The target is a YCII-related domain-containing protein from Pleosporales.

Target sequence: MATGSAPLQEWLVIIPDHVGALNKRLAARPKHLEGLKKDREDLWLWGGAMLEEPIEPGSTDPPKMKGSAMLIGAKTKEEVIERVKKDVYVDEGVWDLEKIQIIPFKSALRKAL

Starting nanobody, numbered sequentially along its chain: QVQLQESGGGLVQAGGSLRLSCAASGSLVNIYRMGWYRQAPGKQRELVAVILGRKINYADSVKGRFTISRDNAKNTVYLQMDSLRPEDTAVYYCNARLVGAPGVQYWGQGTQVTVSS

All structures and effects on binding described here are computed predictions, not laboratory measurements.

## Trial 1: Y32T and P102D

The binder's Y32, in CDR1, rests against target L97 and E98 and hydrogen-bonds to E98, while P102, in CDR3, lies against target E98 and K99. Does a Y32T and P102D variant bind better or worse than the starting design?

Worse; predicted binding drops, so the starting design remains the incumbent, the best so far. T32 reaches only L97, although D102 makes a backbone hydrogen bond with E98 and binder R97 settles against it. Threonine may be too short to replace the ring, and aspartate may sit poorly beside an acidic residue.

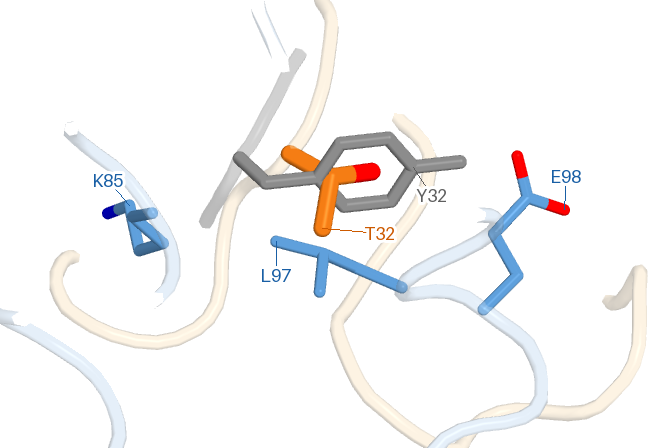
Y32T beside target K85, L97 and E98, with the old side chain gray, the new one orange and target residues blue. Dashes in these pictures mark polar contacts in a single prediction; the text follows the consensus of the predictions, so the two can differ.

## Trial 2: K55N and P102H

In CDR2, the binder's K55 touches target D91 and forms a salt bridge with E92, while P102 meets target E98 and K99. Before K55N and P102H go on an order sheet, do they hurt binding?

No, the pair is predicted to be essentially neutral, and it is not carried forward. N55 hydrogen-bonds to the backbone of D91, and H102 bonds backbone to backbone with E98. Either these bonds offset the lost contacts, or those contacts contribute little.

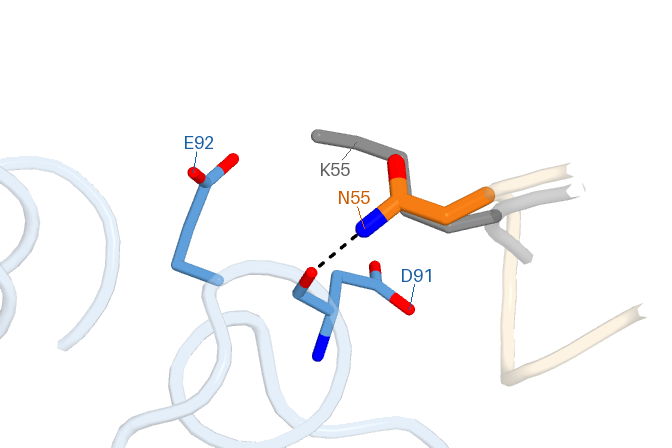
K55N beside target D91 and E92.

## Trial 3: I31L, R97S and V99E

The binder's I31 has a backbone hydrogen bond to target K85, its R97 forms a salt bridge with target E98, and its V99 nestles among target I81, K85 and L97. Does binding survive I31L, R97S and V99E intact?

No, predicted binding weakens sharply, and the incumbent stays. The variant cannot be placed reliably on the target, so its contacts are unknown. Plausibly, it suffers from losing a charge pair while pushing a carboxylate into a largely hydrophobic patch.

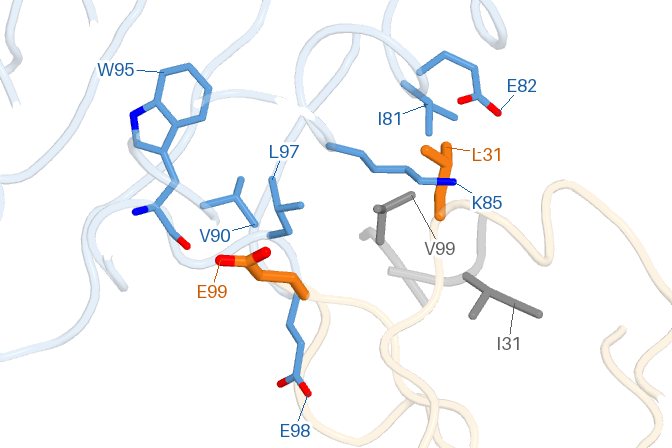
V99E and I31L, overlaid on the incumbent's pose, near target I81, K85 and L97.

## Trial 4: Y32I, V99W and G103N

The binder's Y32 and V99 both lean on target L97, while its G103 only grazes target E98. Do Y32I, V99W and G103N weaken binding?

Yes, severely in the prediction, and none is kept. No trustworthy bound arrangement emerges. Tryptophan may be too large for valine's space, and isoleucine lacks tyrosine's flat face, but the effects cannot be separated.

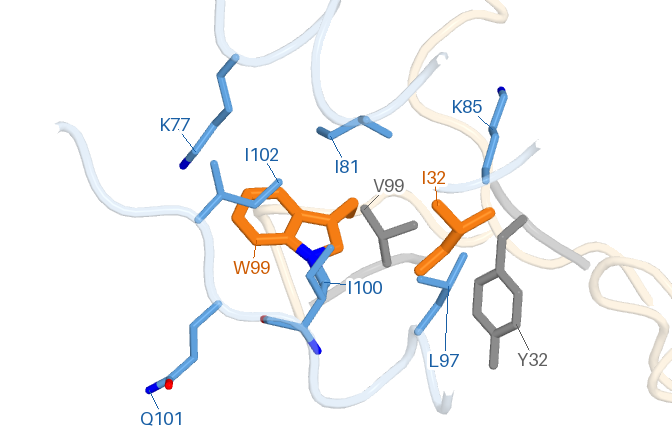
V99W and Y32I with target I81, K85, L97 and I100.

## Trial 5: Y32R and R97Y

The binder holds target E98 through a hydrogen bond from Y32 and a salt bridge from R97. If Y32R and R97Y were made, would binding suffer?

Yes, modelled binding would suffer greatly, so the incumbent stands. The variant's position on the target is uncertain. It still offers a ring and a positive charge, which suggests that their exact placement matters.

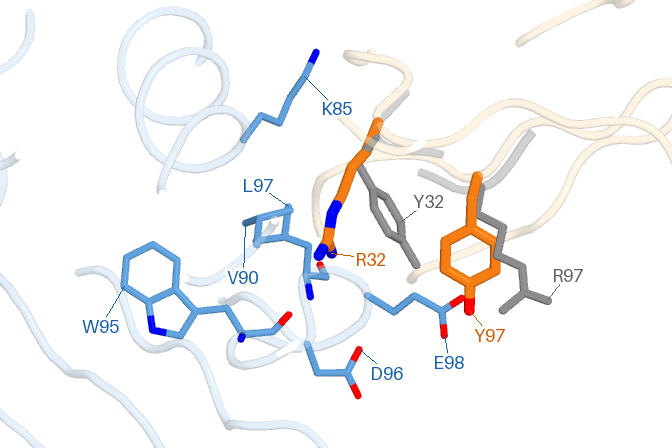
Y32R and R97Y, superimposed on the incumbent's pose, near target K85, L97 and E98.

## Trial 6: V29P, I31F and K55S

In CDR1, the binder's V29 lies along target helix residues E78, I81 and E82, and both V29 and I31 bond through their backbones to target K85. Binder K55 pairs with target E92. Is a variant with V29P, I31F and K55S a better or worse binder?

Far worse, by prediction, and it is dropped. There is no dependable pose to inspect. Since K55 is replaced without net cost in trial 2, the likelier cause is proline or the bulky phenylalanine distorting CDR1.

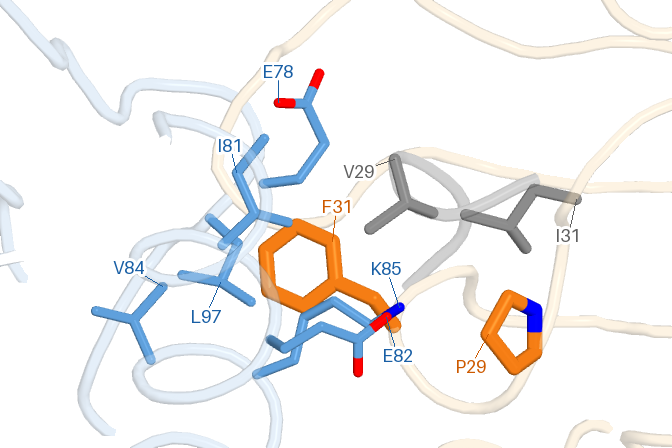
I31F and V29P, laid over the incumbent's pose, beside target E78, I81, E82 and K85.

## Trial 7: G53S, V99S and A101I

The binder's G53 skims target K85, V90 and D91, its V99 contacts target I81, K85 and L97, and its A101 bonds backbone to backbone with target E98. Would ordering G53S, V99S and A101I mean giving up some binding?

Yes, computed binding suffers, and the incumbent is unchanged. S53 gains contact with target K86 and a backbone bond to D91, and I101 keeps the bond to E98. However, S99 touches only L97, and binder R97 loses its salt bridge, losses that probably outweigh the gains.

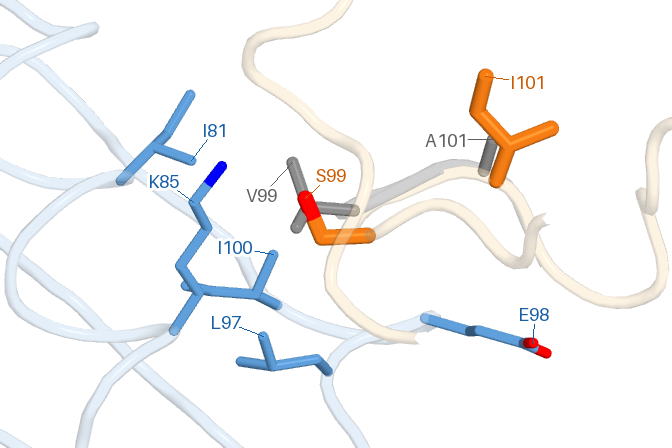
V99S and A101I with target I81, K85, L97 and E98.

## Trial 8: Y32Q, R54G and K55Y

The binder's R54 grips target D91 through packing, a salt bridge and a backbone bond, and also bonds to the backbone of target K86. Its K55 meets target D91 and E92, and its Y32 covers target L97 and E98. Does binding come through Y32Q, R54G and K55Y intact?

No, it is predicted to weaken drastically, and the swaps are discarded. The bound geometry is unresolved, but removing the ring and both positive charges may loosen two parts of the interface at once.

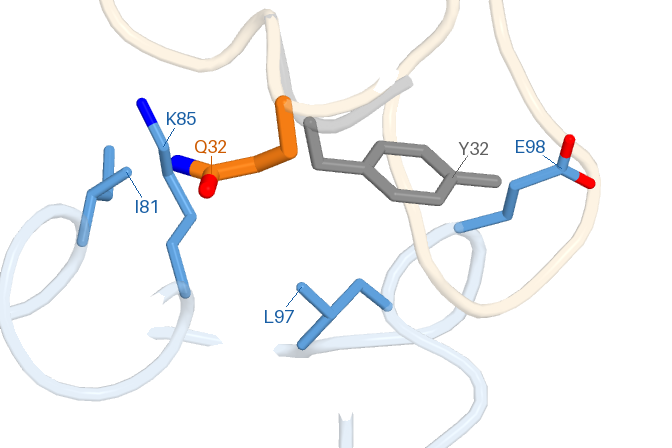
Y32Q, overlaid on the incumbent's pose, near target K85, L97 and E98.

## Trial 9: Y32V, R54L and R97L

The binder's Y32 and R97 make polar contacts with target E98, as its R54 does with target D91. Do Y32V, R54L and R97L weaken binding?

Yes, by a wide predicted margin, leaving the incumbent in place. No convincing complex is found. All three replacements are hydrocarbon side chains, which would presumably leave the target's carboxylates short of partners.

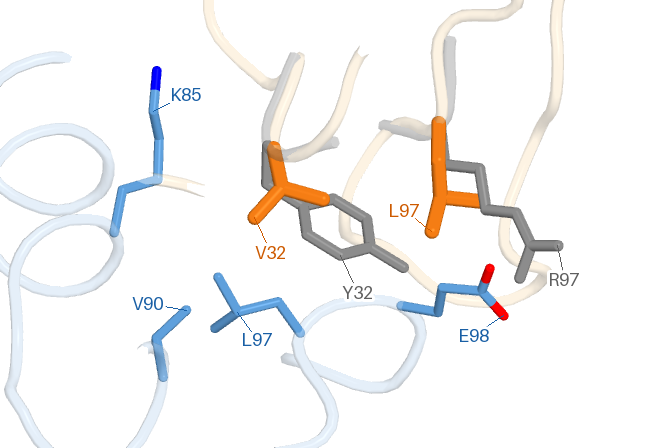
Y32V and R97L, placed on the incumbent's pose, near target K85, V90, L97 and E98.

## Trial 10: I31L, G53P and R97Q

The binder's I31 bonds through its backbone to target K85, its G53 brushes target K85, V90 and D91, and its R97 pairs with target E98. If I31L, G53P and R97Q were made, would binding suffer?

Yes, a large loss is expected, and nothing is carried forward. The modelled placement is too uncertain to show contacts. Glutamine cannot form the salt bridge, and proline may force an unsuitable shape on CDR2.

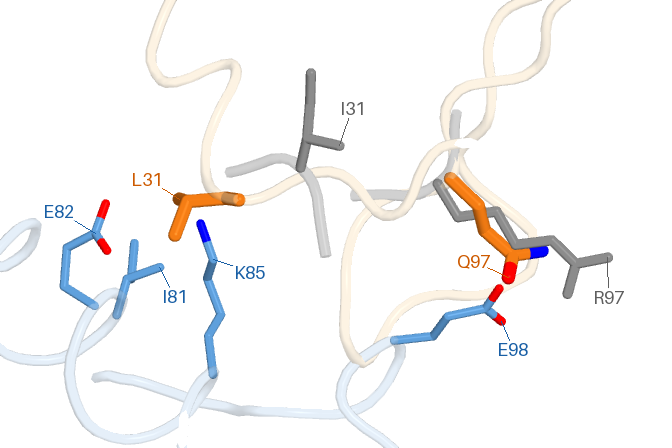
I31L and R97Q, superimposed on the incumbent's pose, with target I81, E82, K85 and E98.

## Trial 11: V29I, L52F and G103S

The binder's V29 sits against target E78, I81 and E82, its L52 rests on target V90, and its G103 scarcely reaches target E98. Does a V29I, L52F and G103S variant bind better or worse than the incumbent?

Much worse; predicted binding falls steeply and the incumbent holds. With no reliable pose, contacts cannot explain the result. Each swap adds bulk, so crowding is one possibility.

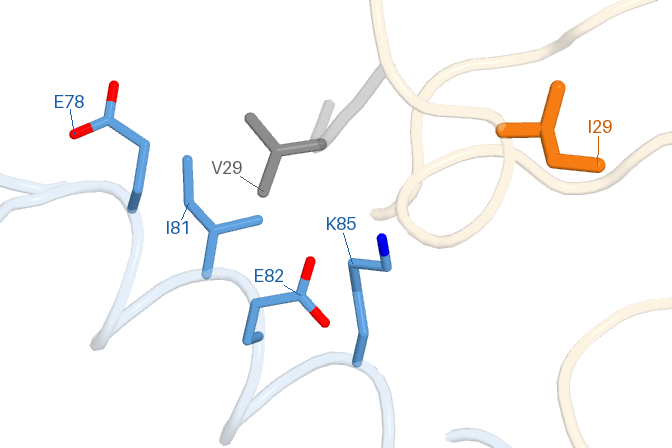
V29I, laid over the incumbent's pose, beside target E78, I81, E82 and K85.

## Trial 12: G53Y and R54H

The binder's G53 makes only glancing contact with target K85, V90 and D91, while its R54 engages D91 and the backbone of target K86. Before G53Y and R54H are ordered, do they hurt binding?

No, they are predicted to help, and this variant becomes the incumbent. Y53 lies against K86, while H54 touches and hydrogen-bonds to D91 without the salt bridge. Binder V99 loses contact with K85. A ring against lysine's long hydrocarbon stem could explain the gain, though neither swap is tested alone.

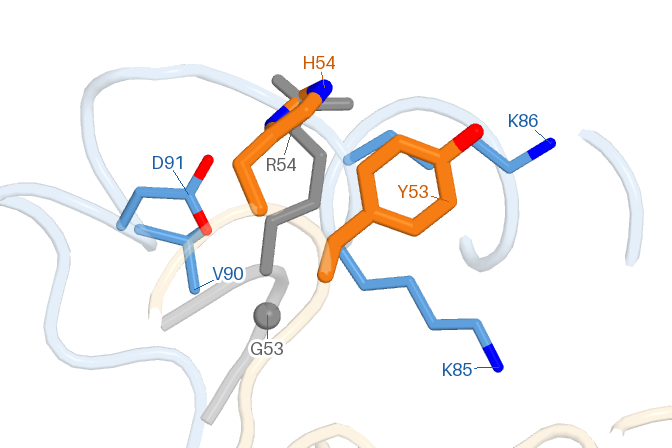
R54H and G53Y with target K85, K86, V90 and D91.

## Trial 13: Y32F and A101Q

The binder's Y32 now contacts target K85, L97 and E98, with a hydrogen bond to E98, and its A101 shares a backbone bond with E98. Does binding survive Y32F and A101Q intact?

Yes, and it improves in the prediction, so both swaps join the incumbent. F32 keeps the packing without the hydrogen bond, and Q101 retains the backbone link. Backbone bonds also form from binder K55 to target D91 and from binder G100 to E98. At position 32, the ring seems to matter more than the hydroxyl.

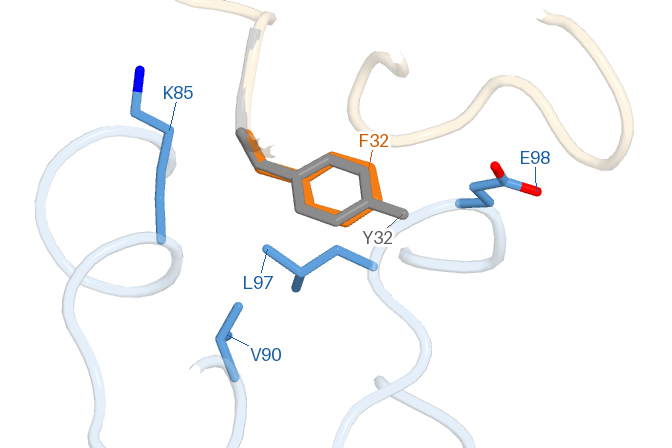
Y32F with target K85, V90, L97 and E98.

## Trial 14: Y53V and H54R

The binder's Y53 leans on target K86, and both Y53 and H54 hydrogen-bond to target D91. Do Y53V and H54R weaken binding?

Yes, the prediction says they do, and neither is kept. V53 touches target K85 and K86, R54 recovers its salt bridge with D91, and binder L52 and V99 regain contact with target V90 and K85, respectively. These contacts do not explain the drop, though valine may cover K86 less well than a ring.

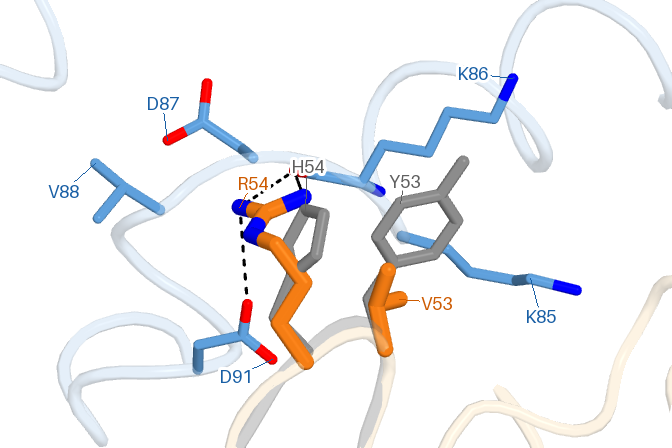
H54R and Y53V with target K85, K86 and D91.

## Trial 15: L28I, H54R and V104Q

The binder's H54 hydrogen-bonds to target D91, while its L28 and V104 only graze target K85 and E98, respectively. If L28I, H54R and V104Q were made, would binding suffer?

No, predicted binding would improve, and all three enter the incumbent. I28 and Q104 stay peripheral, and R54 makes just a backbone bond to D91. Binder V99 regains K85, while binder K55 loses its salt bridge with target E92. The contacts offer no clear cause, but because H54R also appears in trial 14, Y53V looks the likelier source of that loss.

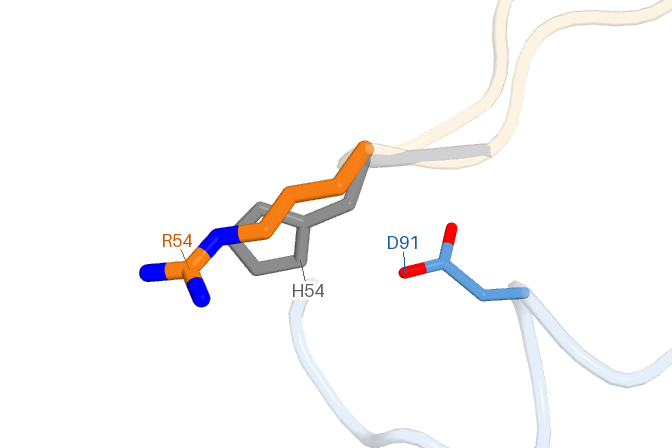
H54R beside target D91.

## Trial 16: F32M and R97Y

The binder's F32 spans target K85, L97 and E98, and its R97 forms the salt bridge with E98. Would a variant with F32M and R97Y bind better or worse?

Far worse in the computed complex, so the incumbent stays. M32 loses K85, and Y97 touches E98 with no charge to pair with it. Binder Y53 gains contact with target D91, apparently too little to make up for the missing salt bridge and the ring at position 32.

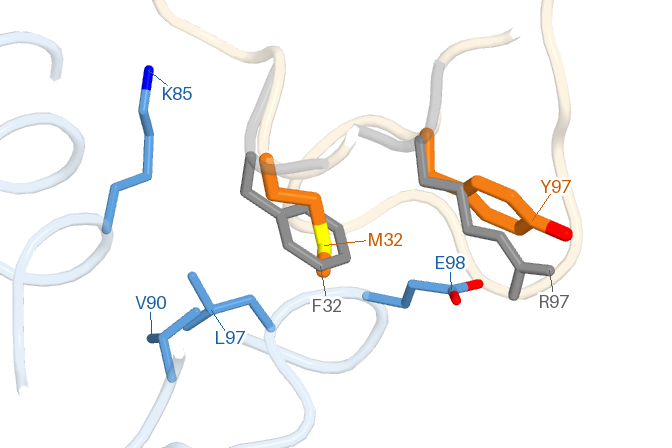
F32M and R97Y with target K85, V90, L97 and E98.

## Trial 17: F32L, L52V and Y53E

The binder's F32 covers target K85, L97 and E98, its L52 now just brushes target V90 and D91, and its Y53 rests on target K86 with a backbone bond to D91. Before F32L, L52V and Y53E go on the order sheet, do they hurt binding?

Yes, predicted binding suffers, and the swaps are left out. L32 reaches only L97, V52 stays marginal, and E53 touches K85 instead of K86. Binder R54 and R97 gain packing against D91 and E98, respectively, but binder K55 loses its backbone bond to D91. Removing both broad aromatic surfaces is the likely cost.

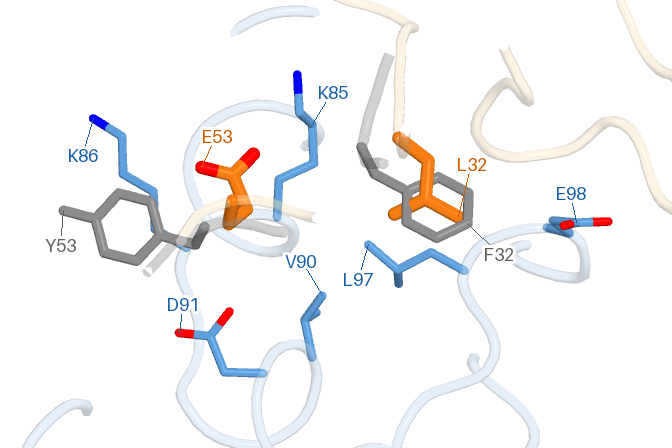
F32L and Y53E with target K85, K86, D91, L97 and E98.

## What does this target want from a binder?

The best design comes from trial 15 and is predicted to bind far better than the start, with a confidently modelled interface. It carries L28I, Y32F, G53Y, A101Q and V104Q, with position 54 back at arginine.

Final sequence: QVQLQESGGGLVQAGGSLRLSCAASGSIVNIFRMGWYRQAPGKQRELVAVILYRKINYADSVKGRFTISRDNAKNTVYLQMDSLRPEDTAVYYCNARLVGQPGQQYWGQGTQVTVSS

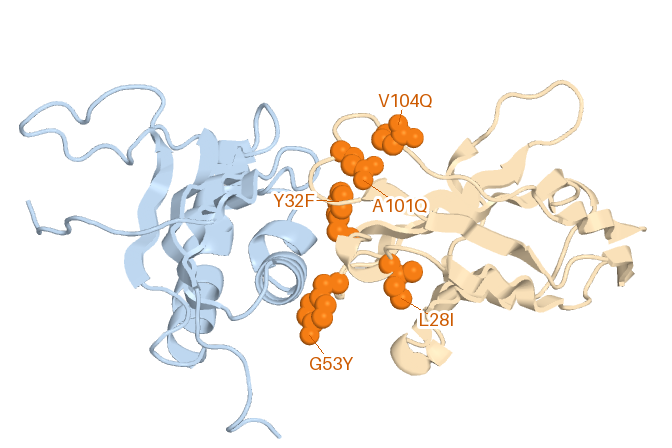
The whole final complex, with the target pale blue, the binder pale orange and side chains that differ from the start as orange spheres.

Because swaps always come in groups, preferences at single positions are inferences. The predictions favor aromatic rings at binder positions 32 and 53: phenylalanine across target K85, L97 and E98, and tyrosine against target K86. They favor arginine at binder position 97, paired with target E98, and a compact hydrophobic residue such as valine at binder position 99, among target I81, K85 and L97.

Backbone hydrogen bonds carry much of the remaining interface, from CDR1 to target K85, CDR2 to target D91, and CDR3 to target L97 and E98. The salt bridges from binder positions 54 and 55 appear dispensable, since the final design has neither.

The predictions argue against replacing the binder's R97, losing its ring at 32, or putting a charged, small polar or very bulky side chain at 99. More tentatively, they disfavor proline at binder positions 29 and 53 and phenylalanine at 31 and 52.